# Nanobody variants against UPF0122 protein JFY71_08260

The target was UPF0122 protein JFY71_08260, from Bacillota.

Target sequence: MEKLVEVAILFDYYGELLSKKQFKMVDEYYNEDLSLTEIAELNNISKQAVSENLKRAINKLYSFEKKLNLINKGYNASKLLKKIKEDLNNLALKYSFSEEIIYKDIIFEIDKFLDENAGDNYL

Starting nanobody: QLQLVESGGGLVQAGGSLRLSCTASGSTVGMGWFRQGPGKEREFVAVIFSPFGVTYYVDSVKGRFTISRDNAKNTLYLQMNSLKSEDTAVYYCAARLRGSGRMAYWGKGTRVTVSS

This is the structural model for those sequences.
């Protein structure tokens, strides 16, 4: 389910910003694949309380991306740099400067950024 | 394996200031400070994310603490002003690597004691 993937990505980026209790409960549900009933038993609370706590924790994860925009910023920056890299490559071929040190340095810095941000799926 | 070394902890009077430092042995895409007070669970304090320098603070320290990073030295700082007794804790530096939002690496911690 698309929502399950979205929550997994958000949790990977922002999970440590949650309270320890929220982190554990999201981890149990989404990573350990425990049922609401199993989580309720482990935490000595009702199944309804588990559902409410998960909803709050998930909403908090979405609010972090809304405030910080890290996943979206990384995606948009990578998309732009891929286009810039392609255009530079076309120019280097057209004007025969593929061996110029400054061209190679520019490509190296672009590739470094793209490699550092090649991680998880984007929202 | 990435190593994180904290320094700068100590004893300080309430209302005082202290600056923590954390040096990483390699590149990171995000670093932060967490703390654990006596008898309490560890909580996040502040985080800074590369490459955009986006910061986020727990509400109790907003306006008093400033997180910053010297990328050339791989060093994270926490400037703590207007310290309160409830800021007494062991402060941990933490870091994440590319492609992960989880803090995968943790320092040993540095103790901050705020006396009245």
């Amino acid at each position: 389910m698309e929502k399950l993937v979205e929550v997994a990505i958000l949790f990977d980026y922002y999970g440590e910003l949650l309270s320890k209790k929220q982190f554990k409960m999201v981890d149990e549900y989404y990573n350990e694949d425990l049922s609401l009933t199993e989580i309720a038993e482990l935490n000595n609370i009702s199944k309804q309380a588990v559902s409410e706590n998960l909803k709050r924790a998930i909403n908090k994860l979405y609010s972090f991306e809304k405030k910080l925009n890290l996943i979206n910023k990384g995606y948009n920056a990578s998309k732009l740099l891929k286009k810039i890299k392609e255009d530079l490559n076309n120019l280097a071929l057209k004007y025969s400067f593929s061996e110029e040190i400054i061209y190679k340095d520019i490509i190296f810095e672009i590739d470094k950024f793209l490699d550092e941000n090649a991680g998880d799926n984007y929202l | 394996q990435l190593q994180l070394v904290e320094s700068g902890g100590g004893l300080v009077q309430a209302g005082g200031s202290l600056r923590l430092s954390c040096t990483a042995s390699g590149s990171t895409v995000g670093m932060g400070w967490f703390r654990q007070g006596p008898g309490k669970e560890r909580e996040f304090v502040a985080v800074i994310f590369s490459p955009f320098g986006v910061t986020y603070y727990v509400d109790s320290v907003k306006g008093r603490f400033t997180i910053s990073r010297d990328n050339a030295k791989n060093t994270l700082y926490l400037q703590m002003n207007s310290l309160k007794s409830e800021d007494t804790a062991v402060y941990y530096c933490a870091a994440r690597l590319r492609g992960s939002g989880r803090m995968a690496y943790w320092g040993k911690g540095t103790r901050v004691t705020v006396s009245s």

All structures and binding effects described here were predicted, not measured.

1. Predicted binding with Gly101Arg and Met103Tyr held about level with the starting design, which had no reliable pose on the target. In the variant, the binder's Arg101 lay against target Asp12 and its Tyr103 against target Glu16. These contacts brought no clear advantage, so the starting design remained the parent, the best design so far on which each variant was built.

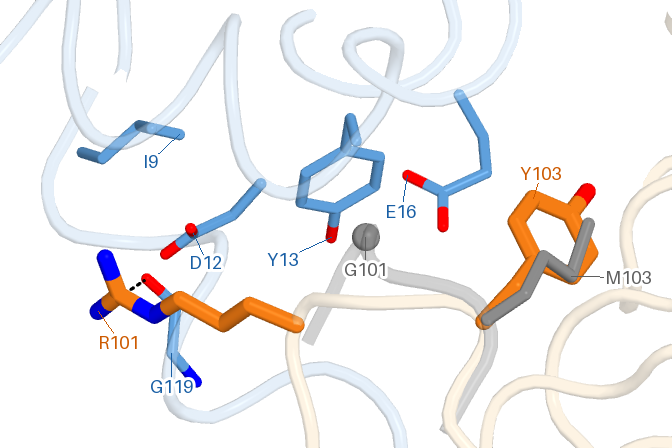
Gly101Arg and Met103Tyr near target Asp12, Tyr13 and Glu16, with old side chains gray, new ones orange and target residues blue. Throughout, dashed lines are the polar contacts of just the one model drawn; the text goes by what most predictions agree on, which may be fewer bonds.

2. Modelled binding to the target under Val29Ala was impaired. The edit trimmed a branched side chain to a methyl group, but neither parent nor variant could be placed with confidence, so no contact explained the loss.

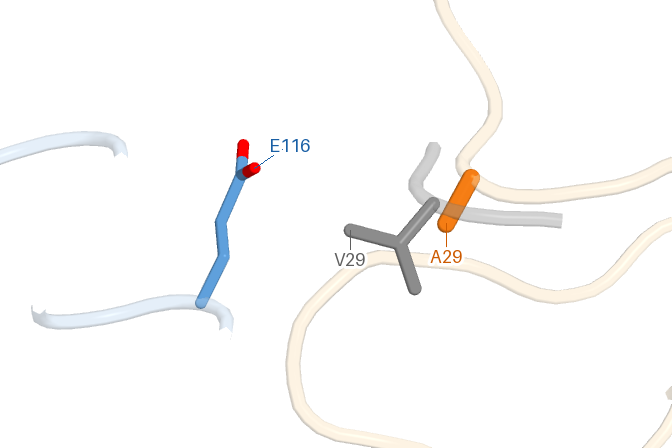
Val29Ala, shown with target Glu116.

3. The binding prediction for Arg98Thr was a gain. With a short, neutral side chain replacing the long, charged one, the binder took up a defined pose. Thr98 only grazed target Glu116, too little to explain the improvement by itself. This variant became the parent.

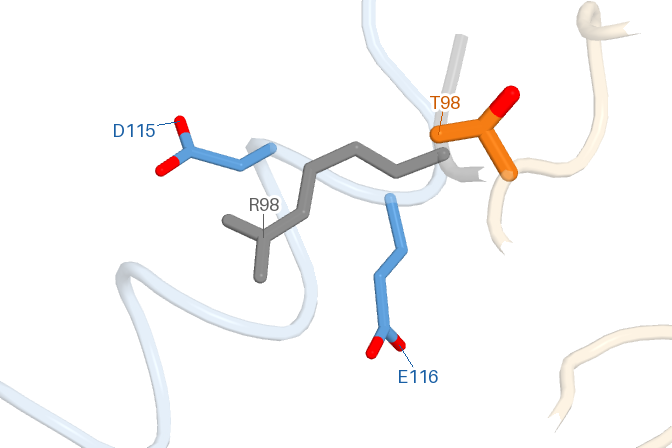
Arg98Thr, shown with target Asp115 and Glu116.

4. With Ser100Leu, the binder was predicted to hold the target far less firmly. The parent's Ser100 rested against target Tyr13, whereas the variant had no dependable pose. A small polar residue may have fitted this part of CDR3, the nanobody's third binding loop, where a bulkier hydrophobic one did not.

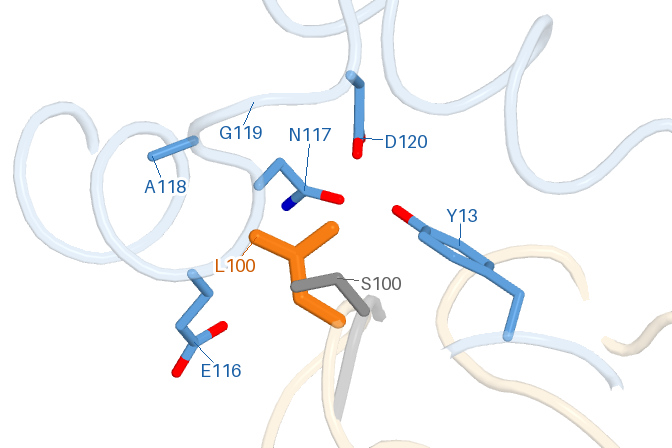
Ser100Leu, shown with target Tyr13 and Glu116 through Asp120.

5. Computed binding with Val54Ile and Arg102Gln held steady. Binder residue 54 kept target Leu68 and traded Leu70 for Lys73. Neutral Gln102 still met target Glu16 and Phe23, but lacked arginine's contact with Phe11 and salt bridge to Asp12. Target Lys67 lost both its packing with binder Tyr56 and a potentially repulsive approach by binder Lys62. Gains and losses may have cancelled, and neither edit was kept.

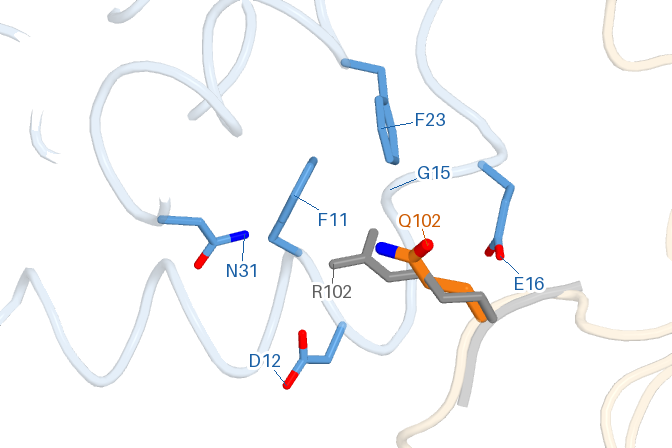
Arg102Gln, shown with target Phe11, Asp12, Glu16 and Phe23.

6. Predicted binding under Phe52Val was severely impaired. The binder's Phe52 had packed against target Lys73, and with valine no convincing pose remained. An aromatic ring can lie along the hydrocarbon part of a lysine, and valine probably lacked the reach to do the same.

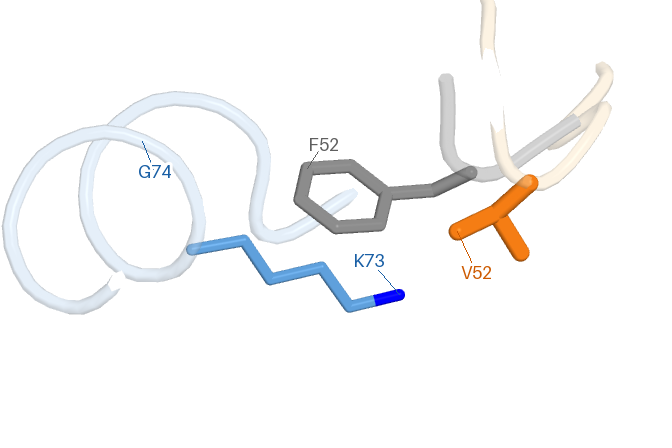
Phe52Val laid onto the parent's pose, with target Lys73 and Gly74.

7. The computed binding call for Met103Tyr was essentially no change. Both residues packed against target Glu16 and hydrogen-bonded to it through the binder's backbone, an interaction that plausibly depended little on the side chain. Binder Lys62 no longer sat near target Lys67, without evident benefit, and the parent kept its methionine.

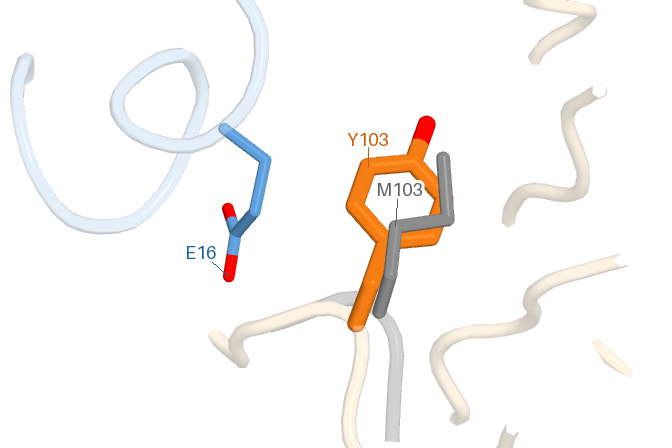
Met103Tyr, shown with target Glu16.

8. With Val29Ile, the binder was expected to hold the target less firmly. Its Val29 had sat against target Glu116, and one extra carbon left the pose uncertain. Since alanine had also done worse, in the starting design, this position seemed to prefer valine's size.

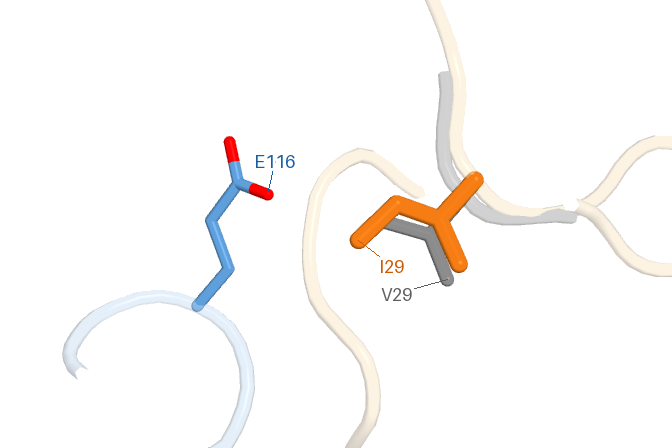
Val29Ile, shown with target Glu116.

9. Modelled binding with Arg96Phe worsened sharply. The binder's Arg96 had donated hydrogen bonds to the target backbone at Asp12 and Tyr13. A phenyl ring has no equivalent donors, which may be why the variant found no settled pose.

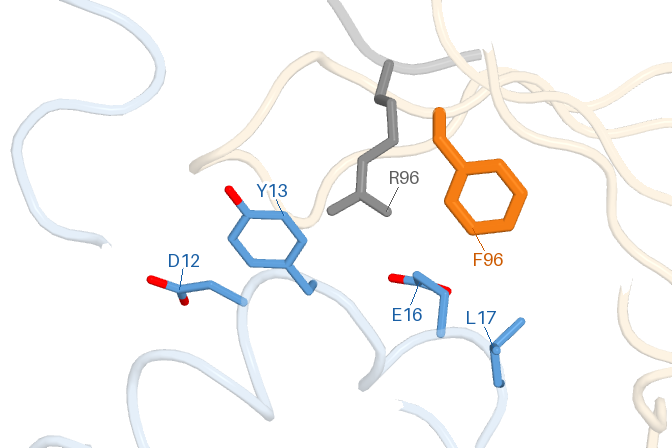
Arg96Phe, shown with target Asp12, Tyr13, Glu16 and Leu17.

10. Predicted binding under Val54Ile and Gly99Leu was improved. Ile54 retained valine's contacts with target Leu68 and Leu70 and added Lys73. Leu99 lightly brushed target Tyr13, Leu70, Gly74 and Asn117, while glycine's backbone hydrogen bond to Glu116 disappeared. Elsewhere, binder Gly101 gained a backbone-to-backbone hydrogen bond with target Asp12, and binder Tyr56 traded target Lys67 for Leu17. The binder's Val29 left target Glu116, and its Lys62 moved away from target Lys67. The benefit may have come from this wider resettling, and this comparison alone could not assign it to either edit. Both were carried forward.

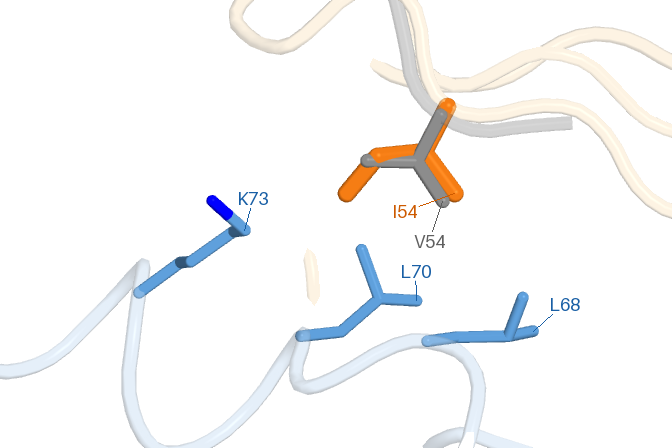
Val54Ile, shown with target Leu68, Leu70 and Lys73.

11. The binding prediction for Thr98Arg was a gain. Threonine had packed against target Glu116, whereas arginine formed a salt bridge with target Asp115 and a hydrogen bond to its backbone. Binder Val29 returned to target Glu116, binder Leu99 made a backbone-to-backbone hydrogen bond with that same residue, and binder Phe52 reached target Gly74. Removing this arginine had helped in variant 3, so its value apparently depended on the setting provided by the edits at 54 and 99. This variant became the parent.

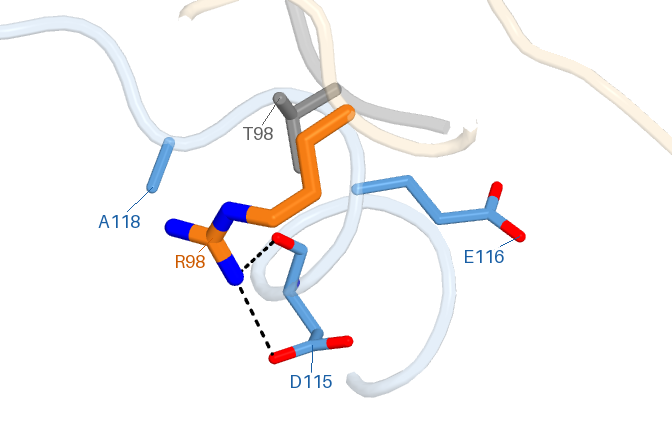
Thr98Arg, shown with target Asp115, Glu116 and Ala118.

12. With Phe52Asp and Arg96Leu, the modelled binder held the target far less firmly. In the parent, Phe52 covered target Lys73, Gly74 and Ala77, while Arg96 bonded to the backbone of target Tyr13 and formed a salt bridge with Glu16. The variant had no reliable pose. It put a charge at a packing site and a hydrocarbon at a polar one, and either mismatch could have been responsible.

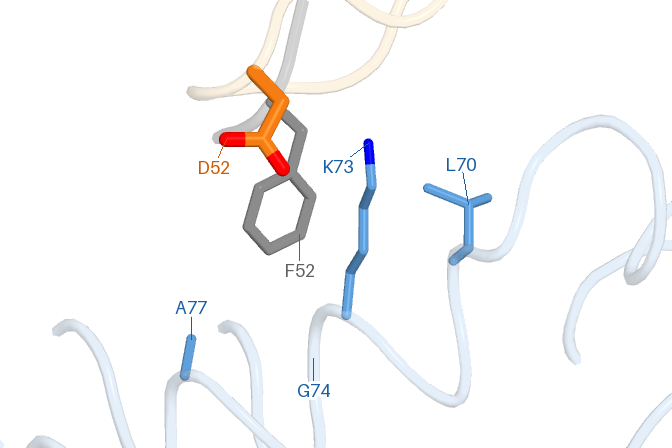
Phe52Asp laid onto the parent's pose, with target Leu70, Lys73, Gly74 and Ala77.

13. Computed binding with Leu99Gly worsened greatly. Leucine had packed against target Tyr13 and Asn117, with its backbone bonded to that of Glu116, whereas glycine only skimmed target Asp120. Binder Pro51 picked up target Phe113, but binder Arg96 lost its salt bridge to target Glu16. This single edit showed how much the parent relied on Leu99, perhaps both for packing and for limiting the loop's flexibility.

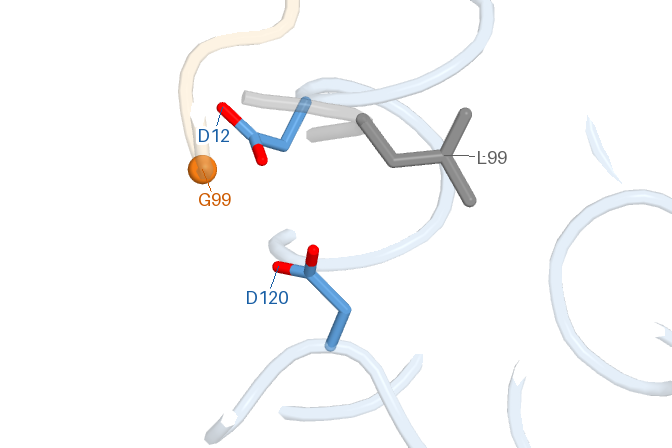
Leu99Gly, with the parent laid onto the variant's pose near target Asp12 and Asp120.

14. Predicted binding under Phe49Leu and Thr55Trp was impaired. Binder residue 49 still packed against target Leu70, and residue 55 still made only glancing contact with target Leu68, despite tryptophan's bulk. Binder Phe52 even added target Leu70 and Phe113, so the contacts did not account for the decline.

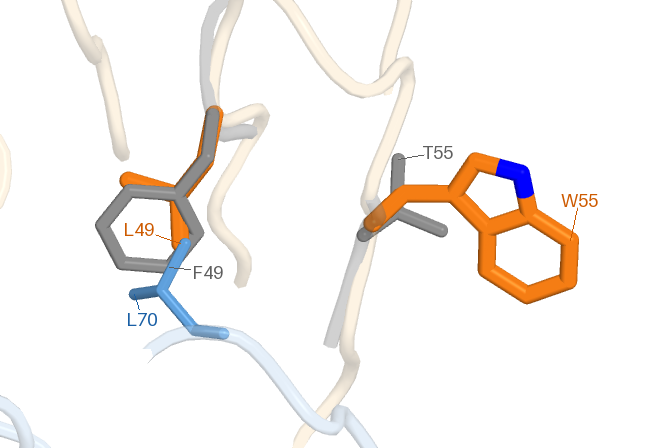
Phe49Leu and Thr55Trp, shown with target Leu70.

15. The computed binding call for Arg96Ala and Arg102Tyr was a large loss. Ala96 made no lasting contact, forfeiting arginine's bonds to target Tyr13 and Glu16. Tyr102 merely grazed target Asp12 and Glu16, where arginine had formed a salt bridge with Asp12 and packed against Glu16 and Phe23. Binder Tyr56 and Ser100 gained contacts with target Lys67 and Asp12, respectively, but binder Val29, Phe52 and Ile54 all lost packing. Removing positive charge from this acidic patch was a likely cause, though the two edits could not be separated.

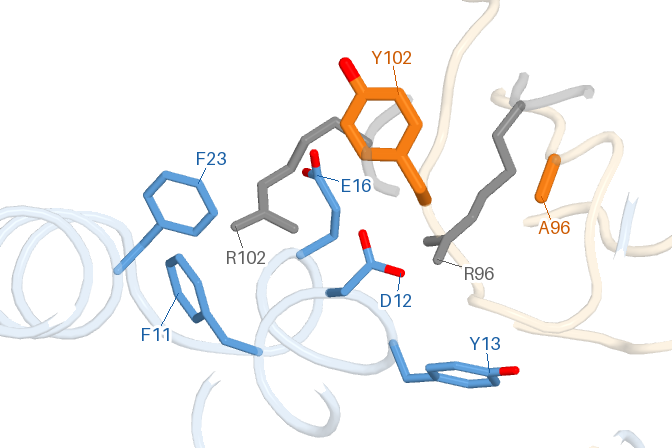
Arg96Ala and Arg102Tyr, shown with target Asp12, Tyr13, Glu16 and Phe23.

16. With Val29Leu and Arg98Pro, the binder was predicted to hold the target much less firmly. The parent's Val29 had met target Glu116 and its Arg98 had paired with target Asp115, but the variant could not be placed reliably. Leucine may have been too large, as isoleucine seemed to be, while proline removed a charge and could have distorted the loop.

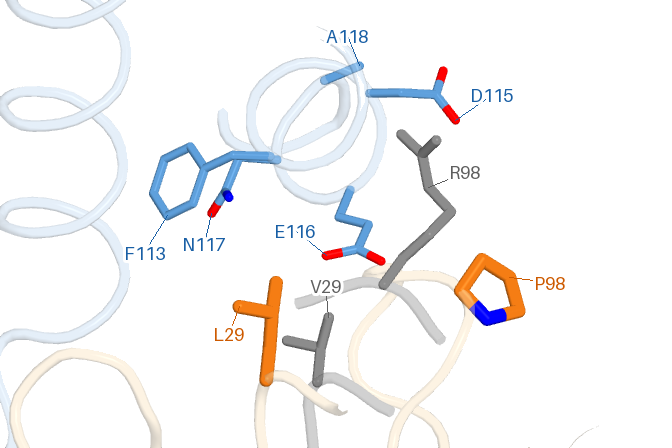
Val29Leu and Arg98Pro, shown with target Asp115, Glu116 and Asn117.

17. Modelled binding with Phe49Val and Phe52Trp worsened severely. Val49 still touched target Leu70, but Trp52 kept only target Lys73, losing Gly74 and Ala77. Binder Val29 and Ile54 came away from target Glu116 and Leu70, respectively, and binder Arg96 lost its salt bridge. New contacts from binder Tyr56 to target Lys67 and from the Leu99 backbone to target Asn117 did not compensate. The larger ring, the smaller residue at 49, or both may have shifted the fit.

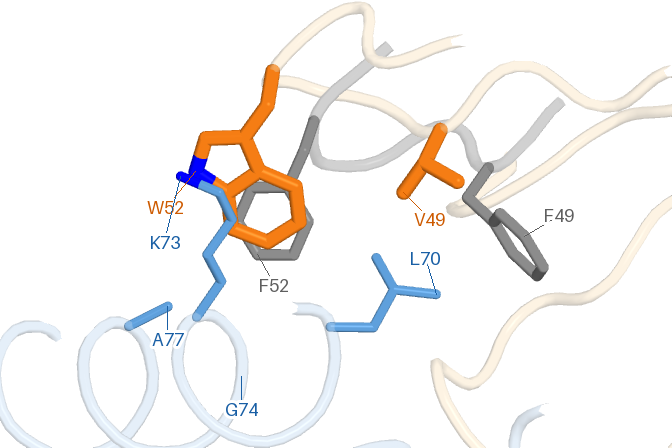
Phe49Val and Phe52Trp, shown with target Leu70, Lys73, Gly74 and Ala77.

18. Predicted binding under Arg96Ile and Ser100Leu was greatly impaired. The parent's Arg96 had bonded to target Tyr13 and Glu16, and its Ser100 had rested on that tyrosine. No trustworthy pose remained, in keeping with variants 4 and 9, where a hydrophobic replacement at either position alone had been very costly.

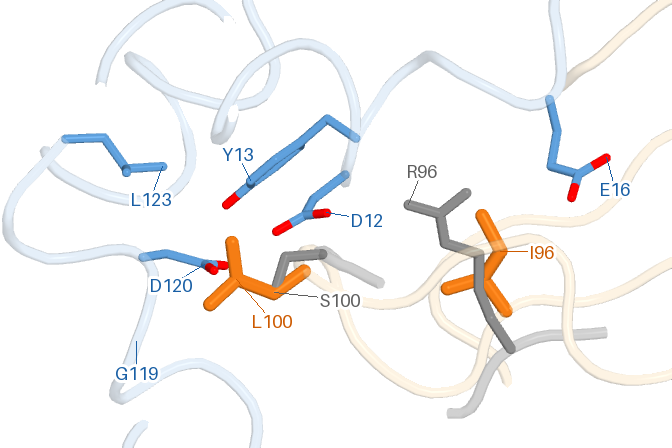
Arg96Ile and Ser100Leu, shown with target Asp12, Tyr13 and Glu16.

The best design overall was variant 11: QLQLVESGGGLVQAGGSLRLSCTASGSTVGMGWFRQGPGKEREFVAVIFSPFGITYYVDSVKGRFTISRDNAKNTLYLQMNSLKSEDTAVYYCAARLRLSGRMAYWGKGTRVTVSS

It differed from the start only by Val54Ile and Gly99Leu, since position 98 had returned to arginine. Its predicted binding was far better than the start's, although confidence in the modelled interface was only moderate.

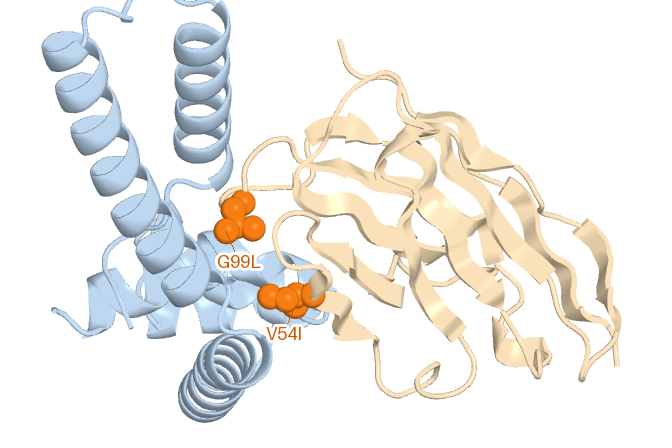
The final complex, with the target pale blue, the binder pale orange and side chains that differ from the start as orange spheres.

Taken together, the predictions favored a binder that met the target's acidic helical surfaces with arginines: Arg96 for target Glu16 and the Tyr13 backbone, Arg98 for target Asp115, and Arg102 for target Asp12. The case was strongest at 96, where every variant with a replacement did far worse. Arg98 was favored only once Ile54 and Leu99 were present, and glutamine at 102 was tolerated alongside Val54Ile. Within the same loop, the models preferred leucine at 99 and a small serine at 100, both against target Tyr13. Binder Gly101 and Met103 supplied backbone hydrogen bonds, and position 103 also accepted tyrosine.

The rest of the favored interface was largely packing. Binder Phe49, Ile54 and Tyr56 covered a hydrophobic patch formed by target Leu17, Phe64, Leu68 and Leu70. Binder Phe52 lay over target Lys73, Gly74 and Ala77, and a compact Val29 met target Glu116. On the binder, the predictions argued against glycine at 99, leucine at 100, nonpolar residues at 96, resizing Val29 and shrinking Phe52. They also cautioned against aspartate or tryptophan at 52, smaller residues at 49, tryptophan at 55, proline at 98 and tyrosine at 102, though each of those was tried only together with another edit.